Target, CoA pyrophosphatase from Fusobacterium: MQIQHVLHAGKYKCAAVMICLYEEEGEQYIVLEKRANGIRQGGEISLPGGKRDLRDVDFKMTAIRETSEELGISKEKIEYIGYAGTLVGIFDLLLDVHLCKLTIEKREELRYNKEEVEYLIFLPLSYLETTEPVREIAELKNIPKFDVRAYGLPSRYWDTWPYYERNLYFYFYEGEVIWGITAEILLAWILGKRKGKR

Starting nanobody, numbered sequentially rather than by an antibody scheme: QVQLVESGGGSVQPGGSLRLSCVVSGYTSSVYEVGWFRQVPGKGLEWVSGIYLDTGKTYYADSVKGRFTISQDNAKNTVYLQMNSLKPEDTAMYYCAAAGNSVSYDWYEIYWGKGTQVTVSS

Folding the sequences together gives this model.
């Protein structure tokens, strides 16, 4: 008997990202990217990552390959630690989150791709461990694009569909705003780390 | 179901050229990438090239960069592999592969063609 891992009628947007740890003078940092202005979501802060392609035997390899390409380092400098979890996002997003250690000795070894990355941000792990993000609320509204009454739905759906609230999280670090999916991943990871780490 | 039909293989002398075609048909809405693999008898599959169908972004294995060019013709649902400066090492069965999201058992699936033979010899 085969058990389905995920039941889904539609198309997922599937990608992988990497939480990259870097140690400098006894302090641990997470390496983030400020996206270049000429690409999708330019100017936003993100983890290295991207879509799986035919070169990747699995999403772990996607995370490693994208990290190597975007940070401009060889795969030998990427020490894989493990699978950190899957973010189940809104709008049919499944995002594999992986964890690695960069075995570089200094930041200048990261020869990141300037066409994709404007600059790198080194976020102290201690900042995440001690900082509560700002939480805000957004509403999501479904607007049917069809004749609801023709399908026999209950009358409560004829004119108004329910709103859904979602949390938005914001980290502010050295003049940078880390928010959206990136902040959600970091928060979820650090909370899980506190509960499971000892 | 996604179906892939390759064509354009054959025999050519070193330094010659061939153009492979891959016609993609069936339920293709979940497919976002098409690419090529090759296999020499007794060896494993080797990835050769890929193209993202929505952006047209292309990428290549180091062994073929500068010699091979992948392209698409969306009007014909066809992906091409232009192979120039062919070497005896390029002799292999070439397979078209399409990849995309899956809703049945995994959120990533690869569909394969039956292959077309390329032979480069004196």
């Amino acid at each position: 008997m085969q058990i389905q891992h995920v039941l889904h009628a539609g198309k997922y947007k599937c990608a992988a990202v990497m939480i990259c740890l870097y140690e400098e003078e006894g302090e641990q940092y997470i390496v983030l990217e400020k996206r270049a202005n000429g690409i999708r979501q330019g100017g936003e802060i993100s983890l290295p990552g991207g879509k799986r392609d035919l070169r990747d035997v699995d999403f772990k390899m996607t995370a490693i390959r994208e990290t190597s390409e975007e940070l401009g380092i060889s795969k030998e400098k990427i020490e894989y630690i493990g699978y950190a979890g899957t973010l189940v996002g809104i709008f049919d997003l499944l995002l594999d989150v992986h964890l690695c250690k960069l075995t570089i000795e200094k930041r200048e070894e990261l020869r990141y791709n300037k066409e994709e990355v404007e600059y790198l941000i080194f976020l102290p792990l201690s900042y995440l461990e001690t900082t509560e993000p700002v939480r805000e609320i957004a509403e999501l509204k479904n607007i049917p694009k069809f004749d609801v009454r023709a399908y026999g739905l209950p009358s409560r759906y004829w004119d108004t569909w329910p709103y859904y609230e979602r949390n938005l999280y914001f980290y502010f670090y050295e003049g940078e705003v880390i928010w959206g999916i990136t902040a959600e991943i970091l928060l979820a990871w650090i909370l899980g780390k506190r509960k499971g780490k000892r | 179901q996604v179906q892939l039909v390759e064509s354009g293989g054959g025999s050519v002398q070193p330094g010659g050229s061939l153009r492979l075609s891959c016609v993609v048909s069936g339920y293709t809405s979940s497919v976002y990438e098409v690419g090529w693999f090759r296999q020499v008898p007794g060896k494993g599959l080797e990835w050769v090239s890929g193209i993202y169908l929505d952006t047209g972004k292309t990428y290549y294995a180091d062994s073929v960069k500068g010699r091979f060019t992948i392209s698409q013709d969306n009007a014909k649902n066809t992906v091409y592999l232009q192979m120039n400066s062919l070497k005896p090492e390029d002799t292999a069965m070439y397979y078209c592969a399409a990849a995309g999201n899956s809703v049945s058992y995994d959120w990533y699936e690869i569909y394969w063609g039956k292959g077309t033979q390329v032979t480069v010899s004196s």

All structures here are models, so every effect on binding is a prediction, not a measurement.

## Mutant 1: positions 57, 97 and 105

The binder takes arginine in place of Lys57, leucine in place of Ala97 and leucine in place of Tyr105. It ranks far below the starting design, which remains the reference. There, Ala97 lies against target Leu54, Tyr105 rests on target Gln4, and Lys57 grazes target Glu116. The mutant has no reliable pose. A larger residue at 97 may crowd Leu54, but the changes cannot be separated.

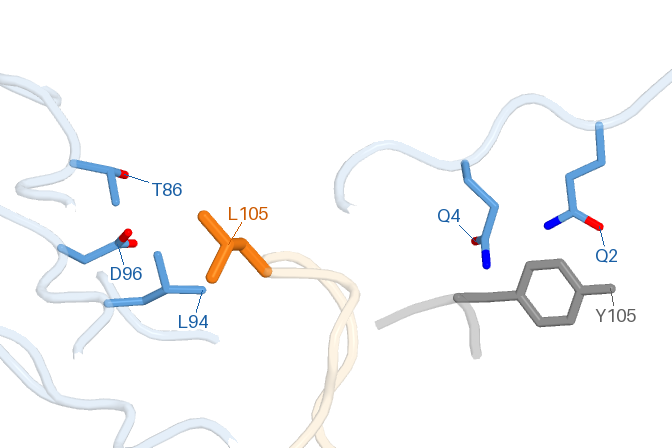
Leucine in place of Tyr105, overlaid on the reference pose near target Gln4 and Leu94, with the old side chain gray, the new one orange and target residues blue. In every panel, a dashed line is a polar contact in that particular model; the discussion ignores those that don't recur across predictions.

## Mutant 2: position 108

Phenylalanine in place of binder Tyr108 leaves the ranking essentially unchanged, and the reference stays. Either ring sits against target Arg52 and Phe59, so the hydroxyl appears dispensable.

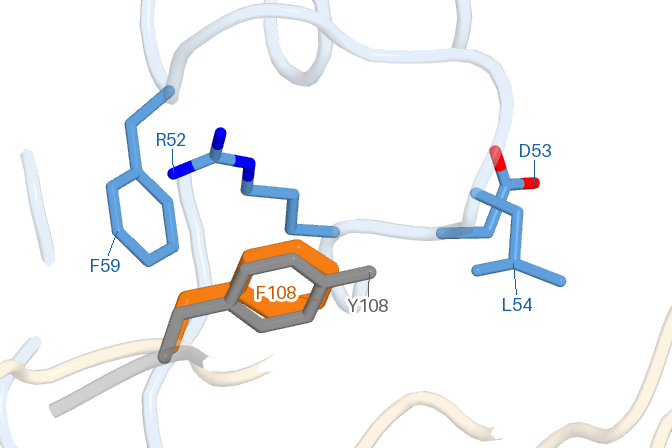
Phenylalanine in place of Tyr108, with target Arg52 and Phe59.

## Mutant 3: position 33

Threonine in place of Glu33, in the binder's CDR1, is predicted to stabilize the complex, and this mutant becomes the reference. The glutamate hydrogen-bonded to the backbone of target Leu54, but also held a negative charge close to target Asp53. Neutral threonine still touches Asp53, probably relieving that repulsion.

The neighboring contacts rearrange. Binder Tyr59 takes over the bond to the Leu54 backbone and Tyr108 gains one to the Asp53 backbone, while Ala99 and Ile110 lose contact with Leu54.

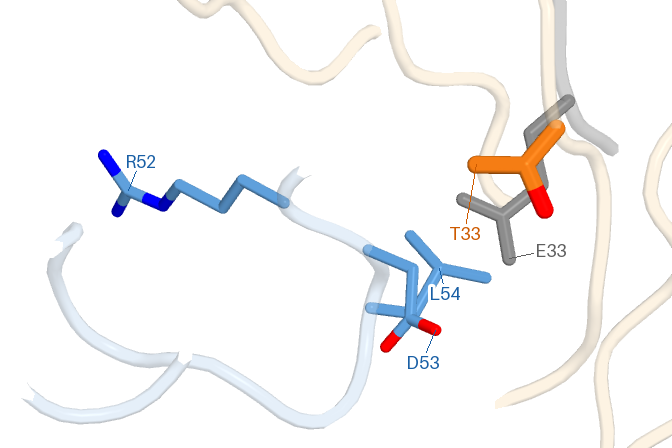
Threonine in place of Glu33, with target Arg52, Asp53 and Leu54.

## Mutant 4: positions 32 and 106

With serine in place of Tyr32 and leucine in place of Asp106, the binder is strongly disfavored by the calculation and is set aside. No dependable pose emerges. Tyr32 lay against target Lys51 and hydrogen-bonded to the backbone of target Arg52, whereas Asp106 had no consistent partner. Losing the ring is the more obvious explanation, though neither change is tested alone.

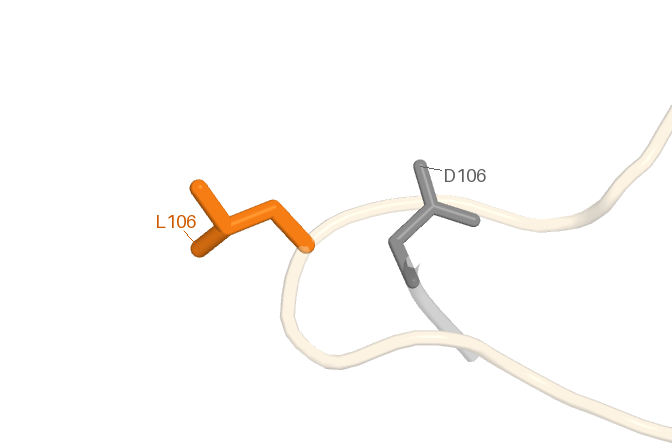
Leucine in place of Asp106, overlaid on the reference pose, with no target residue close enough to show.

## Mutant 5: positions 106 and 108

Serine in place of Asp106, together with phenylalanine in place of Tyr108, ranks higher and gives a new reference. Binder Ser106 only brushes target Arg52 and Phe59. Phe108 keeps the ring's contacts with target Arg52, Asp53 and Phe59, although the hydrogen bond to the Asp53 backbone goes. Binder Tyr105 gains contact with target His5.

Phenylalanine alone made no difference in mutant 2, which points toward the serine. That comparison predates Thr33, however, so the credit remains uncertain.

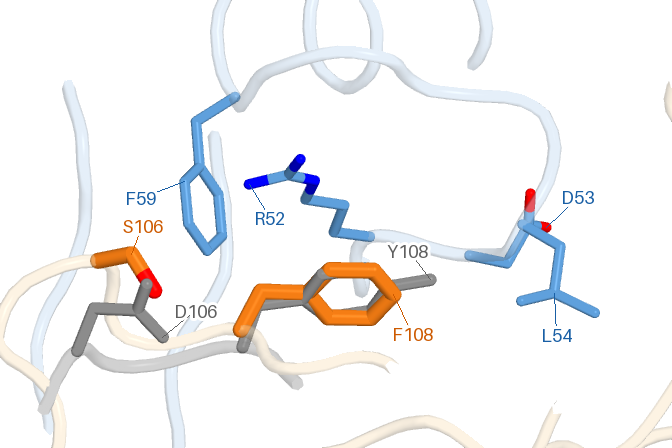
Phenylalanine in place of Tyr108 and serine in place of Asp106, with target Arg52, Asp53 and Phe59.

## Mutant 6: positions 34 and 59

Proline in place of Val34 and histidine in place of Tyr59 are predicted to destabilize the complex severely, so the reference holds. Binder Tyr59 spanned target Asp53, Leu54 and Arg55 and bonded to the Leu54 backbone; Val34 scarcely reached Leu54. The mutant's placement is uncertain. Histidine may be too short to replace the tyrosine, and proline could distort the binder's backbone.

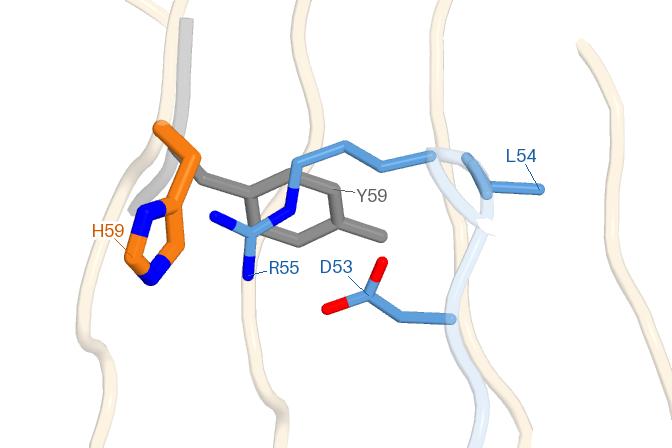
Histidine in place of Tyr59, overlaid on the reference pose beside target Asp53, Leu54 and Arg55.

## Mutant 7: positions 33 and 108

Arginine in place of Thr33 and asparagine in place of Phe108 rank much lower, and neither is kept. No convincing pose is found. A positive charge near target Asp53 looks attractive, but arginine may be too bulky where threonine makes only light contact. Asparagine also removes the ring that covered target Arg52, Asp53 and Phe59. Either could be responsible.

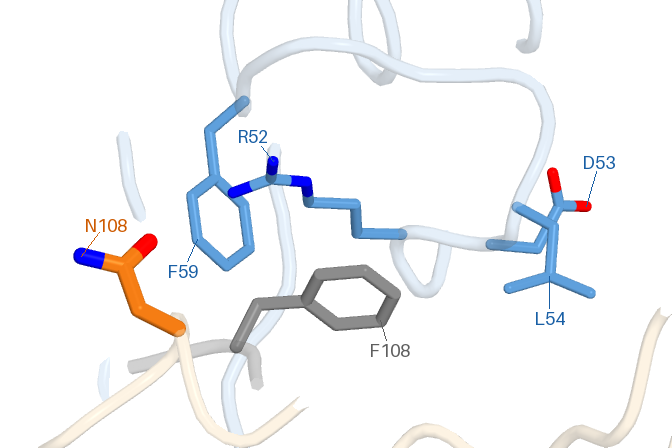
Asparagine in place of Phe108, overlaid on the reference pose beside target Arg52, Asp53 and Phe59.

## Mutant 8: positions 59, 101 and 102

This binder carries glutamate in place of Tyr59, serine in place of Asn101 and histidine in place of Ser102. The calculation heavily disfavors it, and the reference is retained. Asn101 bonded to the backbone of target Tyr12, while Ser102 had no regular contact. Without a trustworthy pose the cause is open, but glutamate would replace a well-packed ring with an acid near target Asp53.

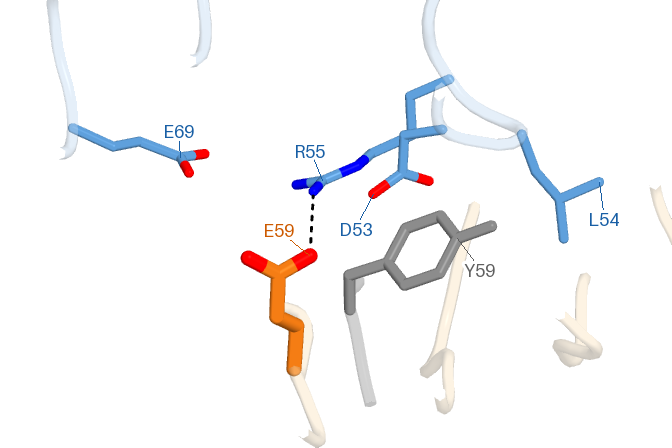
Glutamate in place of Tyr59, with target Asp53, Leu54, Arg55 and Glu69.

## Mutant 9: positions 32, 59 and 97

Lysine in place of Tyr32, aspartate in place of Tyr59 and serine in place of Ala97 together rank far lower and are dropped. The binder finds no settled position. Ala97 was only marginally in touch with target Leu54, but both tyrosines supplied packing and hydrogen bonds. Their replacements could also meet like charges: lysine near target Lys51, and aspartate near target Asp53.

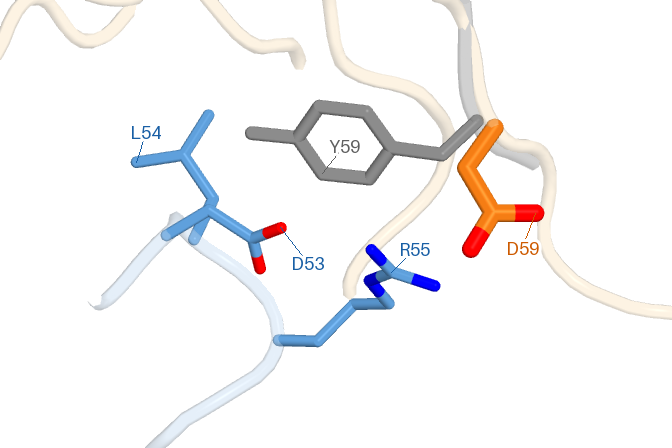
Aspartate in place of Tyr59, overlaid on the reference pose beside target Asp53, Leu54 and Arg55.

## Mutant 10: position 52

Isoleucine in place of Tyr52, in the binder's CDR2, is predicted to destabilize the complex greatly, leaving the reference as it is. The tyrosine both rested on target Asp53 and hydrogen-bonded to it. Isoleucine has neither a flat ring nor a hydroxyl, which plausibly explains why this single change leaves no credible pose.

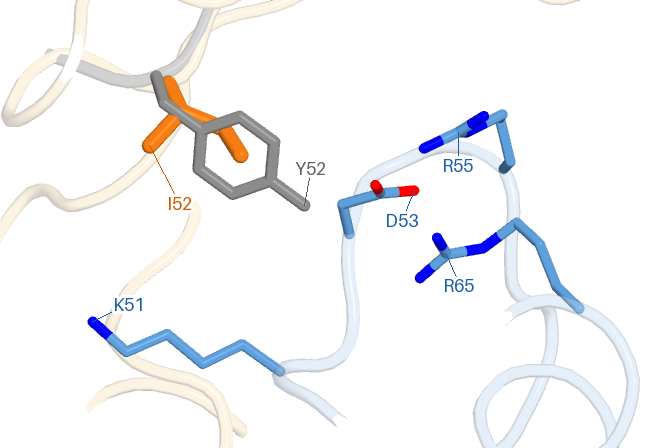
Isoleucine in place of Tyr52, overlaid on the reference pose near target Lys51, Asp53 and Arg55.

## Mutant 11: positions 35 and 103

The binder with alanine in place of both Gly35 and Val103 ranks well below the reference and is not adopted. Ala35 presses on target Leu54, which glycine only skimmed, and Ala103 loses valine's faint contacts with target Val6 and Gly10. Binder Thr33 and Ala99 also gain contact with Leu54, and Asn101 bonds to the Gly10 backbone.

However, binder Trp47 and Tyr59 lose their packing on Leu54, and Tyr59 loses its hydrogen bond. The added methyl at 35 may push Leu54 away from these more useful partners, though the change at 103 could contribute.

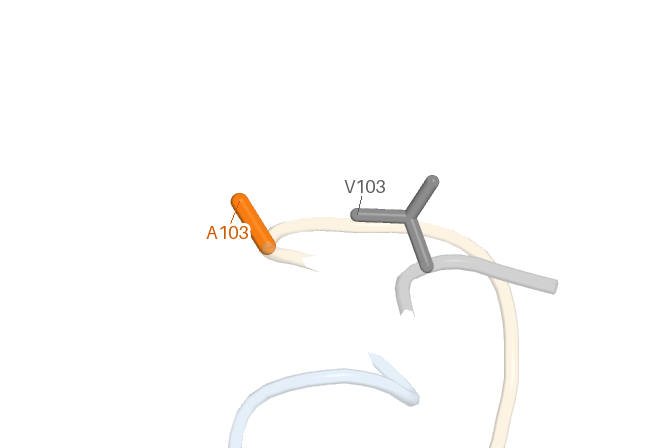
Alanine in place of Val103, with the reference binder overlaid on the new pose and no target residue close enough to show.

## Mutant 12: position 35

On its own, leucine in place of binder Gly35 is sharply disfavored by the calculation and is discarded. The model yields no secure pose. Glycine probably leaves room for target Leu54, and a side chain would compete for that space.

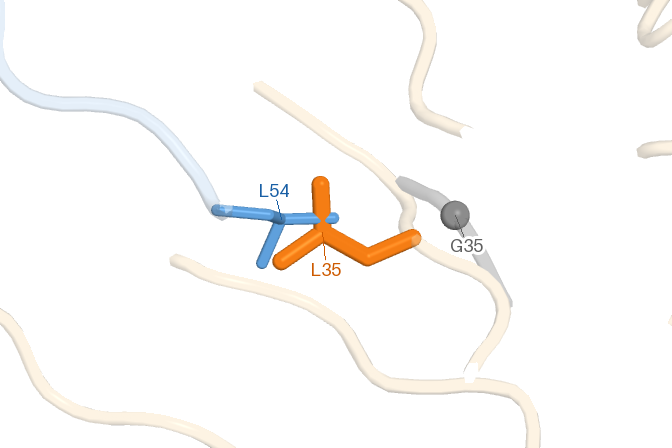
Leucine in place of Gly35, overlaid on the reference pose beside target Leu54.

## Mutant 13: positions 32, 57 and 108

Phenylalanine in place of Tyr32, leucine in place of Lys57 and tyrosine in place of Phe108 rank far lower; the reference stands. The pose is unresolved. Tyrosine at 108 was tolerated earlier, so suspicion falls on the other changes. Phe32 lacks the hydroxyl that may bond to the backbone of target Arg52, and Leu57 removes a positive charge near target Glu116.

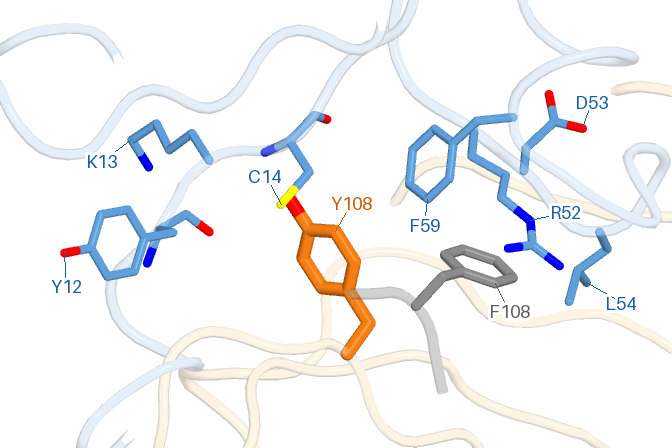
Tyrosine in place of Phe108, overlaid on the reference pose near target Arg52, Asp53 and Phe59.

## Mutant 14: positions 35 and 102

A large destabilization of the complex is predicted for glutamine in place of both Gly35 and Ser102, and the pair is rejected. No reliable pose remains. Binder Ser102 had no lasting contact to lose, while crowding of target Leu54 by Gln35 would fit the alanine and leucine results.

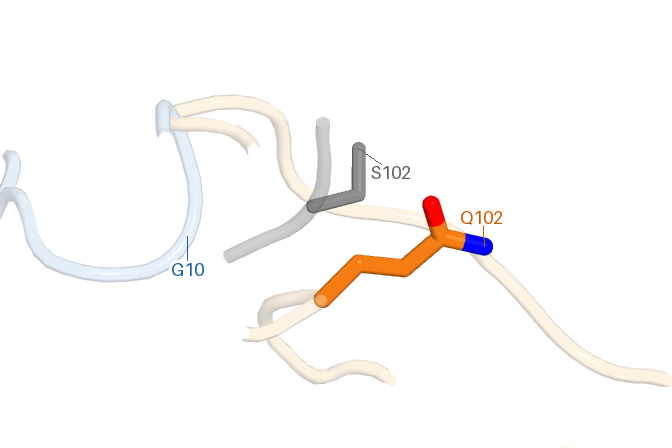
Glutamine in place of Ser102, overlaid on the reference pose beside target Gly10.

## Mutant 15: positions 101, 102 and 107

The binder's CDR3 receives glutamine in place of Asn101, glycine in place of Ser102 and valine in place of Trp107. The calculation favors this mutant, which becomes the reference. Gln101 keeps the hydrogen bond to the backbone of target Tyr12 and adds one to that of Gly10. Gly102 pairs backbone to backbone with Gly10.

Val107 gives up tryptophan's contacts with target Tyr12 and Leu94 but retains Val6, Cys14 and Phe59. Binder Tyr105 gains a backbone bond with target Val6 and rests on Leu7. A smaller side chain and a flexible glycine may let the loop settle closer, but no single change can be credited.

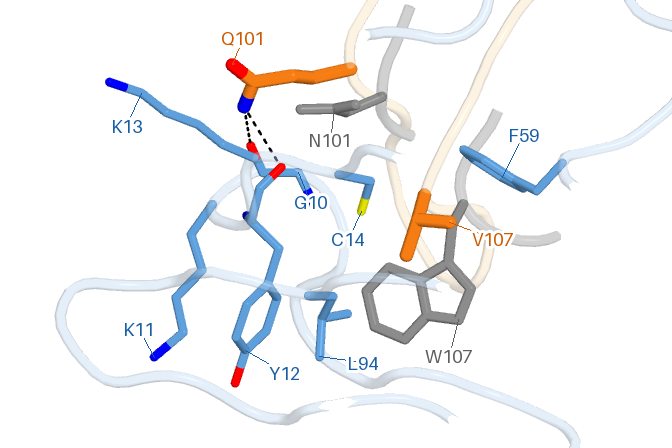
Valine in place of Trp107 and glutamine in place of Asn101, with target Gly10, Tyr12, Cys14 and Phe59.

## The resulting design

Mutant 15 is the best overall, ranking far above the start with a confidently modeled interface. It carries Thr33, Gln101, Gly102, Ser106, Val107 and Phe108.

Final sequence: QVQLVESGGGSVQPGGSLRLSCVVSGYTSSVYTVGWFRQVPGKGLEWVSGIYLDTGKTYYADSVKGRFTISQDNAKNTVYLQMNSLKPEDTAMYYCAAAGQGVSYSVFEIYWGKGTQVTVSS

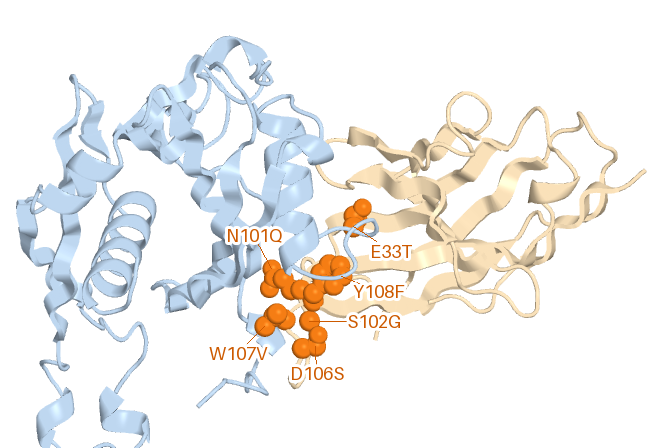
The whole final complex, with the target pale blue, the binder pale orange and side chains that differ from the start as orange spheres.

## What this target wants

The predictions favor a binder that surrounds the target loop from Lys51 to Arg55. Tyrosines at binder positions 32, 52 and 59 supply packing and hydrogen bonds, with the evidence cleanest for 52. Framework Phe37 and Trp47 cradle target Leu54, and Gly35 appears to leave it room. Position 33 suits small, neutral threonine, and 108 an aromatic ring against target Arg52 and Phe59. Binder Lys57 forms a salt bridge with target Glu116 in the final model.

Along target His5 to Tyr12, the models favor a CDR3 that bonds to the backbone through Gln101, Gly102, Ser104 and Tyr105. Compact, hydrophobic Val107 suffices against target Val6, Cys14 and Phe59.

The calculations argue against acids near target Asp53, any side chain at binder position 35, and replacing the tyrosines at 32, 52 and 59, although much of that evidence comes from combined changes.